The target was a MATH domain-containing protein from Brassicaceae, or possibly one domain of it: MGLEFRAKNQHLRTACMNVLLSLIETLCQSPQELSEEDLVEADNALAYMKDAGFKVDWLKKKLEEVK

The starting binder was a nanobody (VHH), numbered here sequentially along its chain: DVQLVESGGGLVQAGGSLRVSCAASGRTDSTYAMGWFRQAPGKEREFVAAIRWRSGSTYYADSVKGRFTISRDSAKNTVYLQMNSLKPEDTAVYYCAAGSRGGFFSLLLGENANYWGQGTQVTVSS

Backbone model:
């Protein structure tokens, strides 16, 4: 977990931060731009991030409010 | 059906600058983000930068932050990548990518995109 997680986590951390920032921006500014397909993809991304140890419950709640 | 055409690649000395462009045509009303990936010989394709179309928000890989700048011209449906302080390790084929419905977050995750350009070669000599 340590060495493998550290190396893999640097790439993973950057990718997850990009998604997080984009989700926050979209949900706050233009939630109507999200299609049903986008909402499913966002749910999958949040689940992936939660499994990787990111604290995303607050964002998952905001995503459910758009649905 | 979005078509992406890159231009501006070439040979540049280390420490130099280069700007690559990507023009989008076709059904561009469904494009939510555009970006750049690159692939060096023998390596996996990697995320470089992306810009969210409406807001103009930008996202960068750690390896290019502070050196590369992505921008857009909405009237021309064109995205640019200004590459400064170039290093030999920046040598790669640079691919334009676009995310749309159902693929938007995959592009921002740096994993895949709905549409890809043909690529433009950037070579940085020492």
């Amino acid at each position: 977990m340590g060495l493998e997680f550290r190396a893999k986590n640097q790439h993973l951390r950057t990718a997850c931060m990009n998604v997080l920032l984009s989700l926050i921006e979209t949900l706050c500014q233009s939630p109507q731009e999200l299609s049903e397909e986008d909402l499913v993809e966002a749910d999958n991304a949040l689940a992936y991030m939660k499994d990787a140890g990111f604290k995303v419950d607050w964002l998952k709640k905001k995503l459910e409010e758009v649905k | 059906d979005v078509q992406l055409v890159e231009s501006g690649g070439g040979l540049v000395q280390a420490g130099g600058s280069l700007r690559v462009s990507c023009a989008a045509s076709g059904r561009t009303d469904s494009t939510y983000a555009m970006g750049w990936f690159r692939q060096a010989p023998g390596k996996e394709r990697e995320f470089v930068a992306a810009i969210r179309w409406r807001s103009g928000s930008t996202y960068y890989a750690d390896s290019v932050k502070g050196r590369f700048t992505i921008s857009r011209d909405s009237a021309k449906n064109t995205v640019y990548l200004q590459m400064n302080s170039l290093k030999p390790e920046d040598t790669a084929v640079y691919y334009c990518a676009a995310g749309s419905r159902g693929g938007f977050f995959s592009l921002l995750l740096g994993e895949n995109a709905n549409y890809w350009g043909q690529g433009t070669q950037v070579t940085v000599s020492s």

The site was largely helical, with the acidic residues Glu25, Glu33, Asp38 and Glu41 bordering a nonpolar patch that included Ala15, Val19 and Leu23. The binder's CDR2 made polar contacts through Arg52, Arg54, Ser55, Ser57 and Tyr59. Its CDR3 placed Phe105 and Leu109 against the nonpolar patch and offered backbone hydrogen bonds to the target's Asp38 and Glu41.

All structures and binding effects below, however reasonable they seem, were computed rather than measured. Each step was compared with the baseline, the best design up to that point.

## Step 1: Phe105Arg/Leu109Ile

With Phe105Arg/Leu109Ile in CDR3, computed binding went down, and the variant could not be placed reliably. Phe105 had rested against target residues including Val19, Leu23 and Leu34, and Leu109 against Ala15 and Val19. A charged arginine may have suited this greasy surface poorly, although the altered branching at 109 could also have mattered.

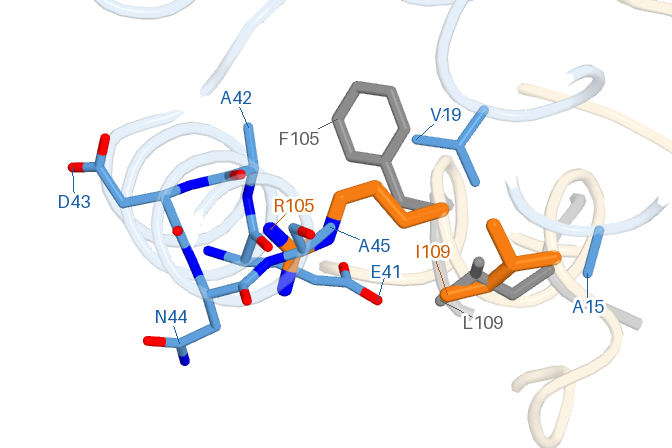
Phe105Arg/Leu109Ile overlaid on the earlier pose near target Ala15, Val19 and Glu41, with old side chains gray, new ones orange and target residues blue. Each close-up shows one of several predicted models, with close polar atoms joined by dashes; the text goes by what most predictions agree on, which may be fewer bonds.

## Step 2: Arg101His/Phe105Leu

The modelled interface improved greatly with Arg101His/Phe105Leu, which became the baseline. The binder shifted: His101 met the target's Glu37 and Val40 instead of Ser35, while Leu105 kept Val19 and reached Asn44 and Tyr48. The binder's Tyr32 moved from Glu33 to Glu37 and Asp38, and its Arg54 exchanged a salt bridge with Glu33 for one with Asp38. Smaller side chains may have let CDR3 settle better, but neither mutation was tested alone.

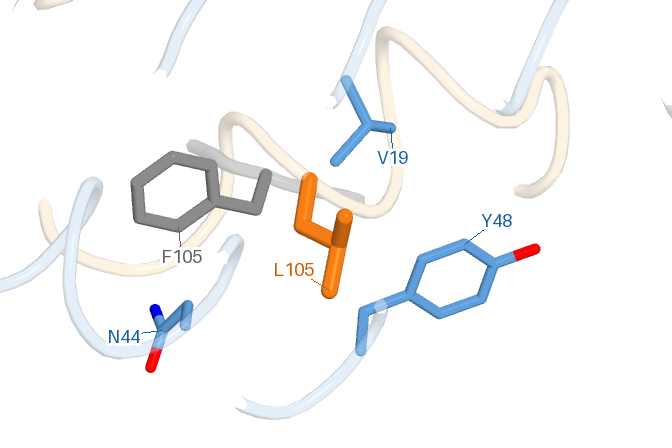
Phe105Leu near target Val19, Asn44 and Tyr48, with the old binder overlaid on the new pose.

## Step 3: Glu111Phe

Glu111Phe, in CDR3, was strongly disfavored by the calculation. Glu111 had made no lasting contact with the target, and the variant had no dependable binding position, so the contacts did not explain the loss.

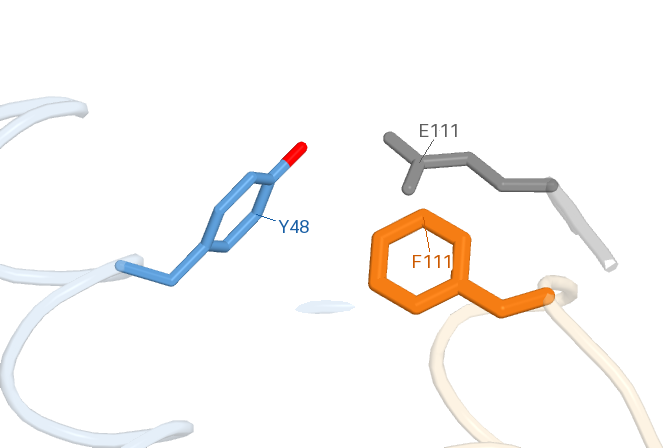
Glu111Phe near target Tyr48.

## Step 4: Arg54Tyr/Leu108Lys

The Arg54Tyr/Leu108Lys variant was expected to be a much weaker binder, and its placement was uncertain. In CDR2, Arg54 had bridged to the target's Asp38 and hydrogen-bonded to Ser35 and the Glu33 backbone. In CDR3, Leu108 had covered the target's Asn18 and Val19. Either a bulky ring at 54 or a charge beside Val19 could have been responsible.

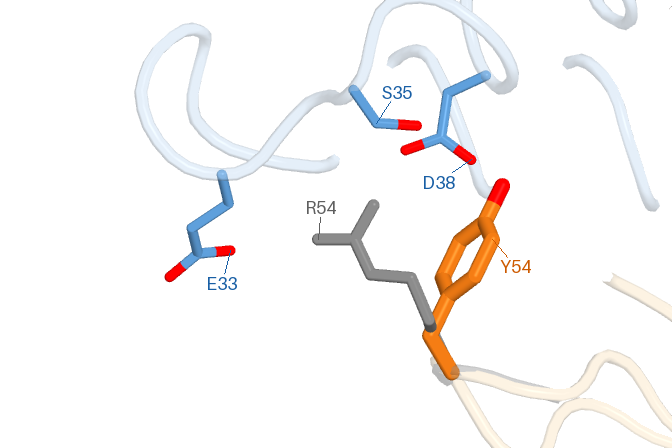
Arg54Tyr overlaid on the earlier pose near target Glu33, Ser35 and Asp38.

## Step 5: Arg54Ser

Computed binding fell sharply with Arg54Ser alone, and no reliable complex emerged. Serine is uncharged and very short, so it probably gave up arginine's contacts with the target's Glu33, Ser35 and Asp38 without supplying useful packing in return.

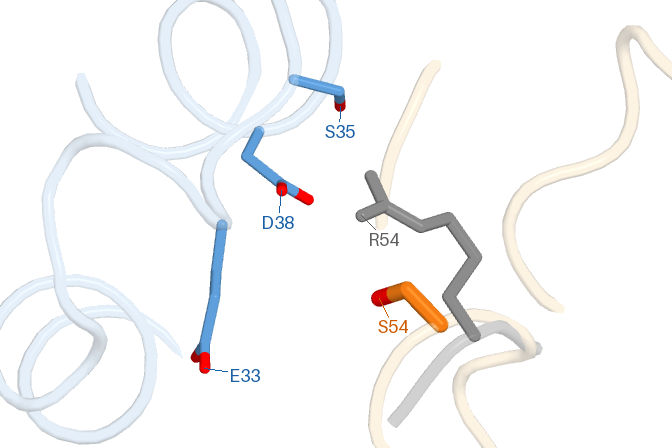
Arg54Ser overlaid on the earlier pose near target Glu33, Ser35 and Asp38.

## Step 6: Ser55Pro/Ser100His

Under Ser55Pro/Ser100His, the modelled interface deteriorated severely, leaving the binder's position unresolved. Ser55 in CDR2 had only grazed the target's Glu25 and Gln29, as had Ser100 in CDR3 its Glu41. Such faint contacts explained little; proline's rigid backbone or histidine's bulk may have disturbed a loop.

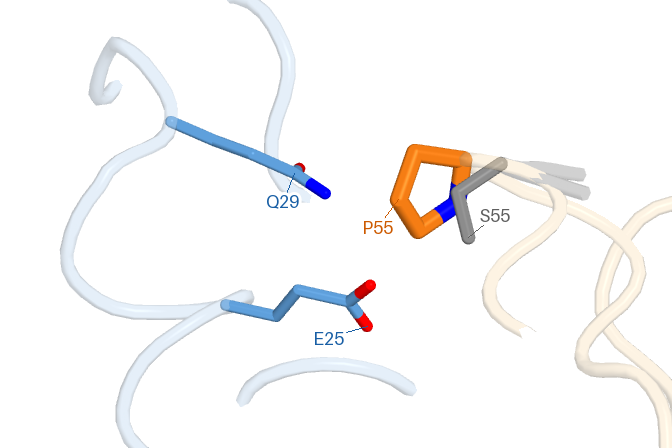
Ser55Pro overlaid on the earlier pose near target Glu25 and Gln29.

## Step 7: Arg52Tyr/Tyr59Phe

The calculation heavily disfavored the CDR2 pair Arg52Tyr/Tyr59Phe and gave no trustworthy pose. Arg52 had formed a salt bridge with the target's Glu25 and hydrogen bonds with Thr26 and the Ser22 backbone. Tyr59 had lain along Asn18, Leu21 and Ser22, also hydrogen-bonding to Glu25. Removing both the charge and the hydroxyl plausibly left that carboxylate short of partners.

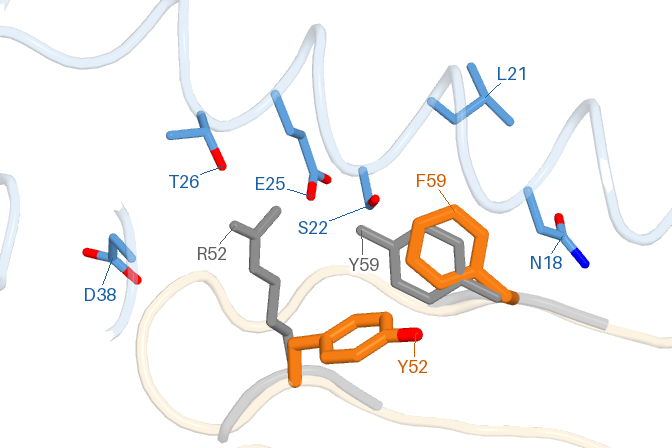
Arg52Tyr/Tyr59Phe overlaid on the earlier pose near target Asn18, Ser22, Glu25 and Thr26.

## Step 8: Arg54Phe/Tyr59Phe

Arg54Phe/Tyr59Phe was also expected to bind far more weakly, again without a reliable placement. Phenylalanine could reproduce neither Arg54's polar contacts around the target's Asp38 nor Tyr59's hydrogen bond to Glu25. Because both positions changed, the cost of losing the hydroxyl remained unknown.

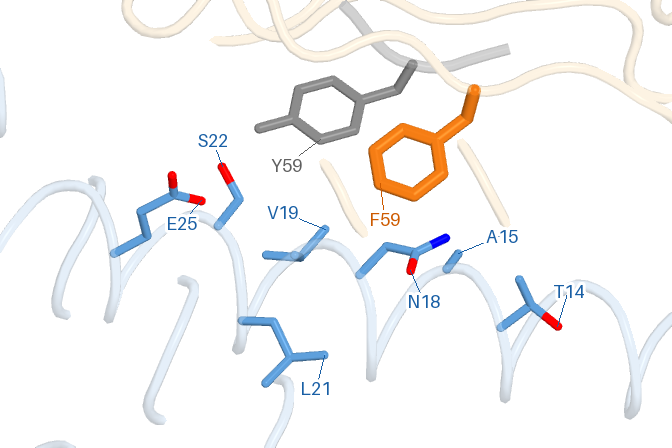
Tyr59Phe near target Asn18, Leu21, Ser22 and Glu25.

## Step 9: Leu109Asp

Leu109Asp drove computed binding steeply down. Leu109 had nestled against the target's Val19 and Tyr48, whereas the variant found no convincing position. A short, charged side chain would lose that nonpolar contact and be costly to shield from water.

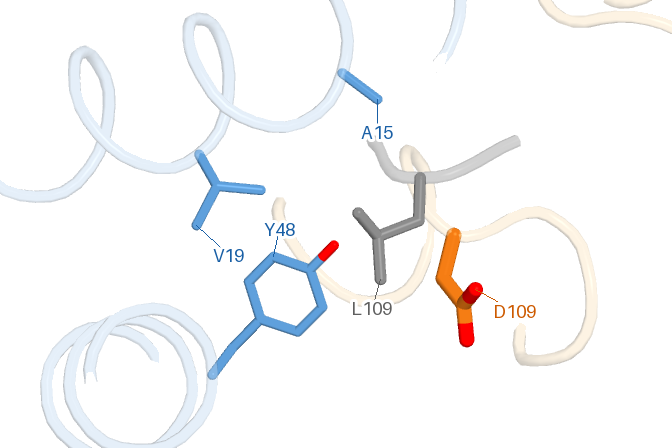
Leu109Asp overlaid on the earlier pose near target Ala15, Val19 and Tyr48.

## Step 10: Arg54Ile

With Arg54Ile, the modelled interface improved, and the mutation was carried forward. Ile54 leaned against the target's Glu33, replacing arginine's polar contacts. The binder's Arg52 gained a salt bridge to Glu33, and His101 met Ser35 and hydrogen-bonded to Asp38, while Tyr32 left Glu37 and Asp38.

A positive charge at 54 was therefore dispensable. A compact, branched side chain may have allowed this rearrangement where serine, and perhaps the aromatic rings, had not.

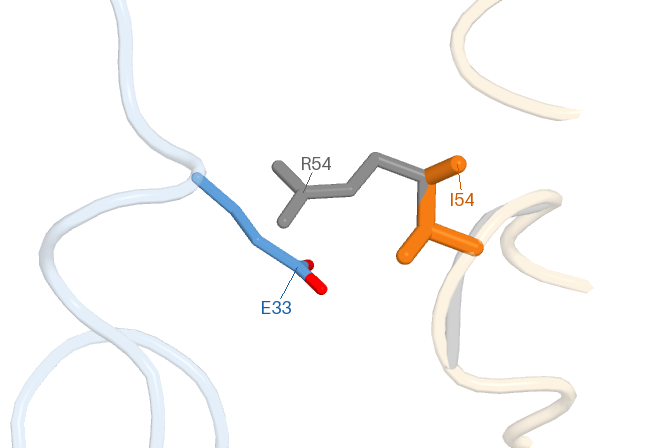
Arg54Ile near target Glu33, with the old binder overlaid on the new pose.

## Step 11: Glu111Phe

Tried on the Ile54 baseline, Glu111Phe was expected to give a much weaker binder. As before, Glu111 had no persistent target partner and the variant could not be positioned with confidence, leaving the cause unclear.

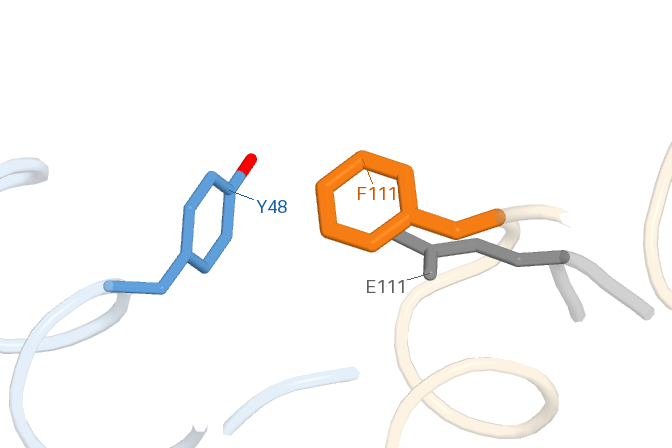
Glu111Phe near target Tyr48.

## Step 12: Arg52Asp/Leu105Met

Arg52Asp/Leu105Met caused a large drop in computed binding, with no credible pose. Arg52 had bridged the target's Glu25 and Glu33, so aspartate in its place would probably be repelled by both. Methionine kept position 105 nonpolar but might have fitted differently against Val19, Leu23 and Glu41. The charge reversal was the likelier cause, though it was not isolated.

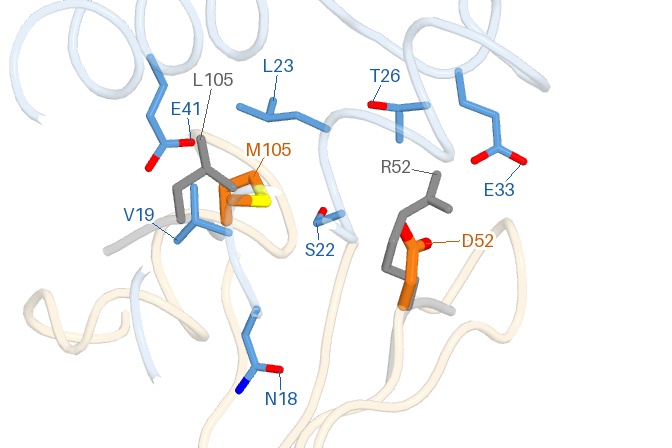
Arg52Asp/Leu105Met overlaid on the earlier pose near target Val19, Leu23, Thr26, Glu33 and Glu41.

## Step 13: Leu109Asn

The modelled interface deteriorated greatly with Leu109Asn, and the binding position became doubtful. In this baseline, Leu109 had touched the target's Ala15, Cys16 and Val19. Since neutral asparagine fared badly just as aspartate had, charge alone was unlikely to be the problem; the patch appeared to need a nonpolar partner.

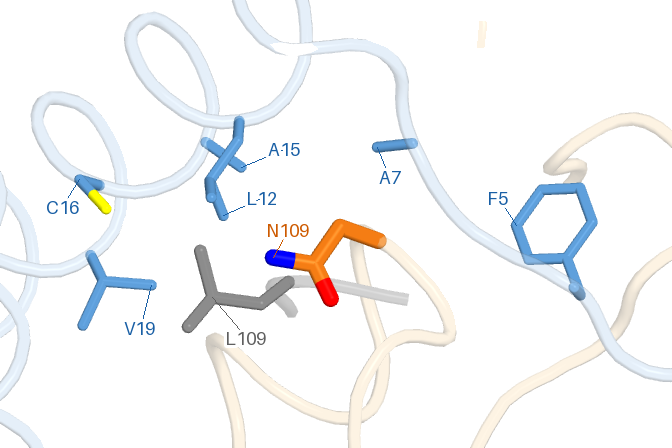
Leu109Asn near target Ala15, Cys16 and Val19.

## Step 14: Gly99Val

The calculation favored Gly99Val, which joined the baseline. Neither glycine nor valine at this CDR3 position contacted the target steadily. Elsewhere, the binder's Tyr32 came to rest against the target's Glu33 and hydrogen-bonded to it, while Ile54 lost touch with that residue. Valine may have acted indirectly, by restricting the loop's flexibility.

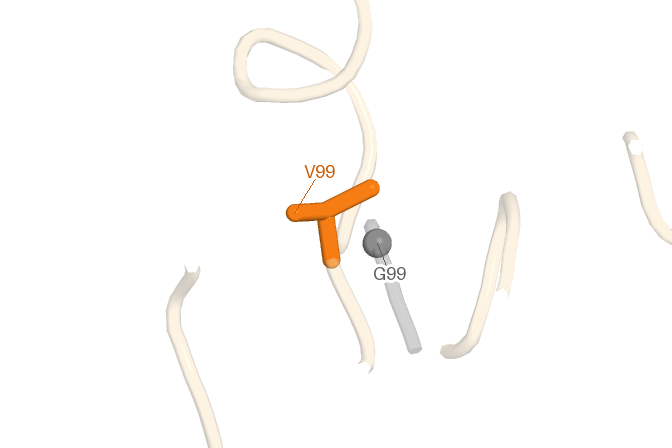
Gly99Val, with no target residue close enough to be drawn.

## Step 15: Tyr32Asn

Tyr32Asn, in CDR1, sent computed binding far down. Tyrosine's ring contact and hydrogen bond with the target's Glu33 gave way to a glancing contact with Asp38. The binder's Arg52 also lost its bridge to Glu33, and Leu105 lost Ala42, despite new hydrogen bonds from Arg52 to Ser22 and Ser55 to Glu25. Asparagine was probably too short to hold this edge of the site.

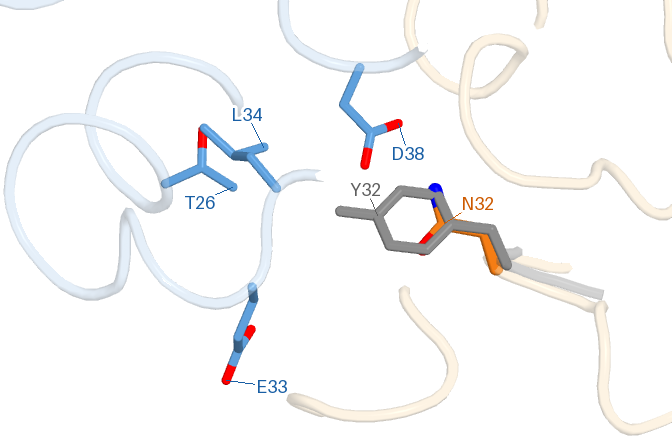
Tyr32Asn near target Thr26, Glu33, Leu34 and Asp38.

## Step 16: Ser106Thr/Glu111Phe

The Ser106Thr/Glu111Phe variant was expected to be a stronger binder and became the baseline. In CDR3, Thr106 kept serine's backbone hydrogen bond to the target's Glu41 and added one through its side chain. Phe111 settled against the target's Tyr48, which Leu109 now reached as well.

Glu111Phe alone had twice been disfavored, so its effect seemed to depend on context. Thr106, the previously adopted Val99, or both may have positioned the loop to accommodate the ring.

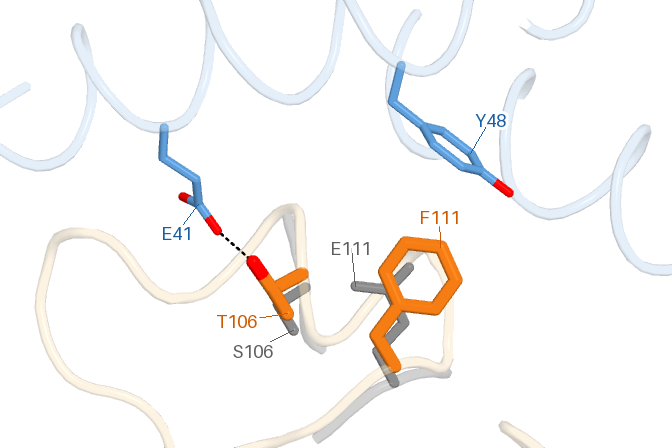
Ser106Thr/Glu111Phe near target Glu41 and Tyr48.

## Step 17: Gly102Thr

With Gly102Thr in CDR3, the modelled interface deteriorated, and the baseline was retained. Glycine had bonded to the target's Asp38 through its backbone; threonine hydrogen-bonded to Asp38 and also touched Glu37 and Glu41. However, the binder's His101 lost Ser35 and its bond to Asp38, and Arg52 lost its Glu33 bridge. New CDR2 hydrogen bonds to Ser22, Glu25 and Thr26 evidently did not compensate. The added side chain may have displaced its neighbors.

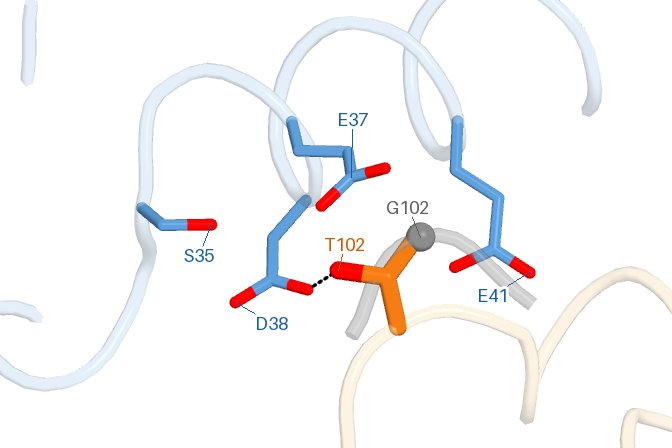
Gly102Thr near target Ser35, Glu37, Asp38 and Glu41.

The best design overall came from step 16 and carried Arg54Ile/Gly99Val/Arg101His/Phe105Leu/Ser106Thr/Glu111Phe. It had a confidently modelled interface and was expected to be a much stronger binder than the start.

Its sequence was: DVQLVESGGGLVQAGGSLRVSCAASGRTDSTYAMGWFRQAPGKEREFVAAIRWISGSTYYADSVKGRFTISRDSAKNTVYLQMNSLKPEDTAVYYCAAVSHGGFLTLLLGFNANYWGQGTQVTVSS

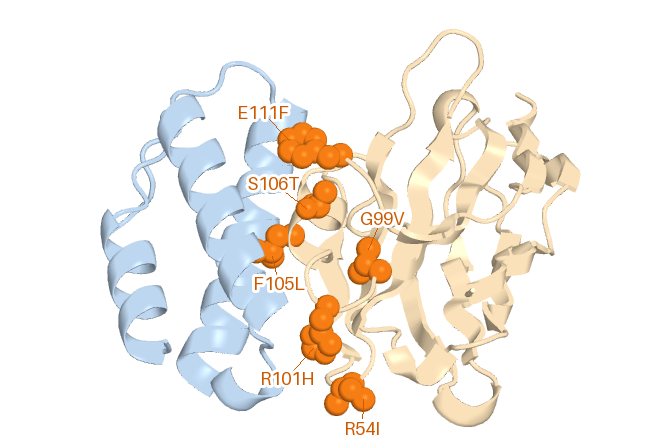
The final complex, with the target pale blue, the binder pale orange and side chains that differ from the start as orange spheres.

## What the target wants

The predictions favored nonpolar CDR3 side chains over the target's hydrophobic patch: Leu105 against Val19, Leu23, Ala42 and Ala45, Leu108 against Asn18 and Val19, and Leu109 against Ala15, Val19 and Tyr48. Phe111 extended this cover onto Tyr48, but was favored only alongside Val99 and Thr106.

Around that patch, the target's acids called for positive charge or hydrogen-bond donors. The binder's Arg52 paired with Glu25 and Glu33, and Ser57 and Tyr59 bonded to Glu25. His101 and the Gly102 backbone held Asp38, while the backbone of binder residues 103 to 106 and the Thr106 hydroxyl engaged Glu41. The calculation also preferred tyrosine at 32 and branched nonpolar residues at 54 and 99, which may have helped by arranging their neighbors.

The predictions argued against polar residues at binder position 109, serine at 54, asparagine at 32 and threonine in place of Gly102. With less certainty, because the mutations came in pairs, they also discouraged charges at 105 and 108, rings at 54, and removing Arg52's charge or Tyr59's hydroxyl.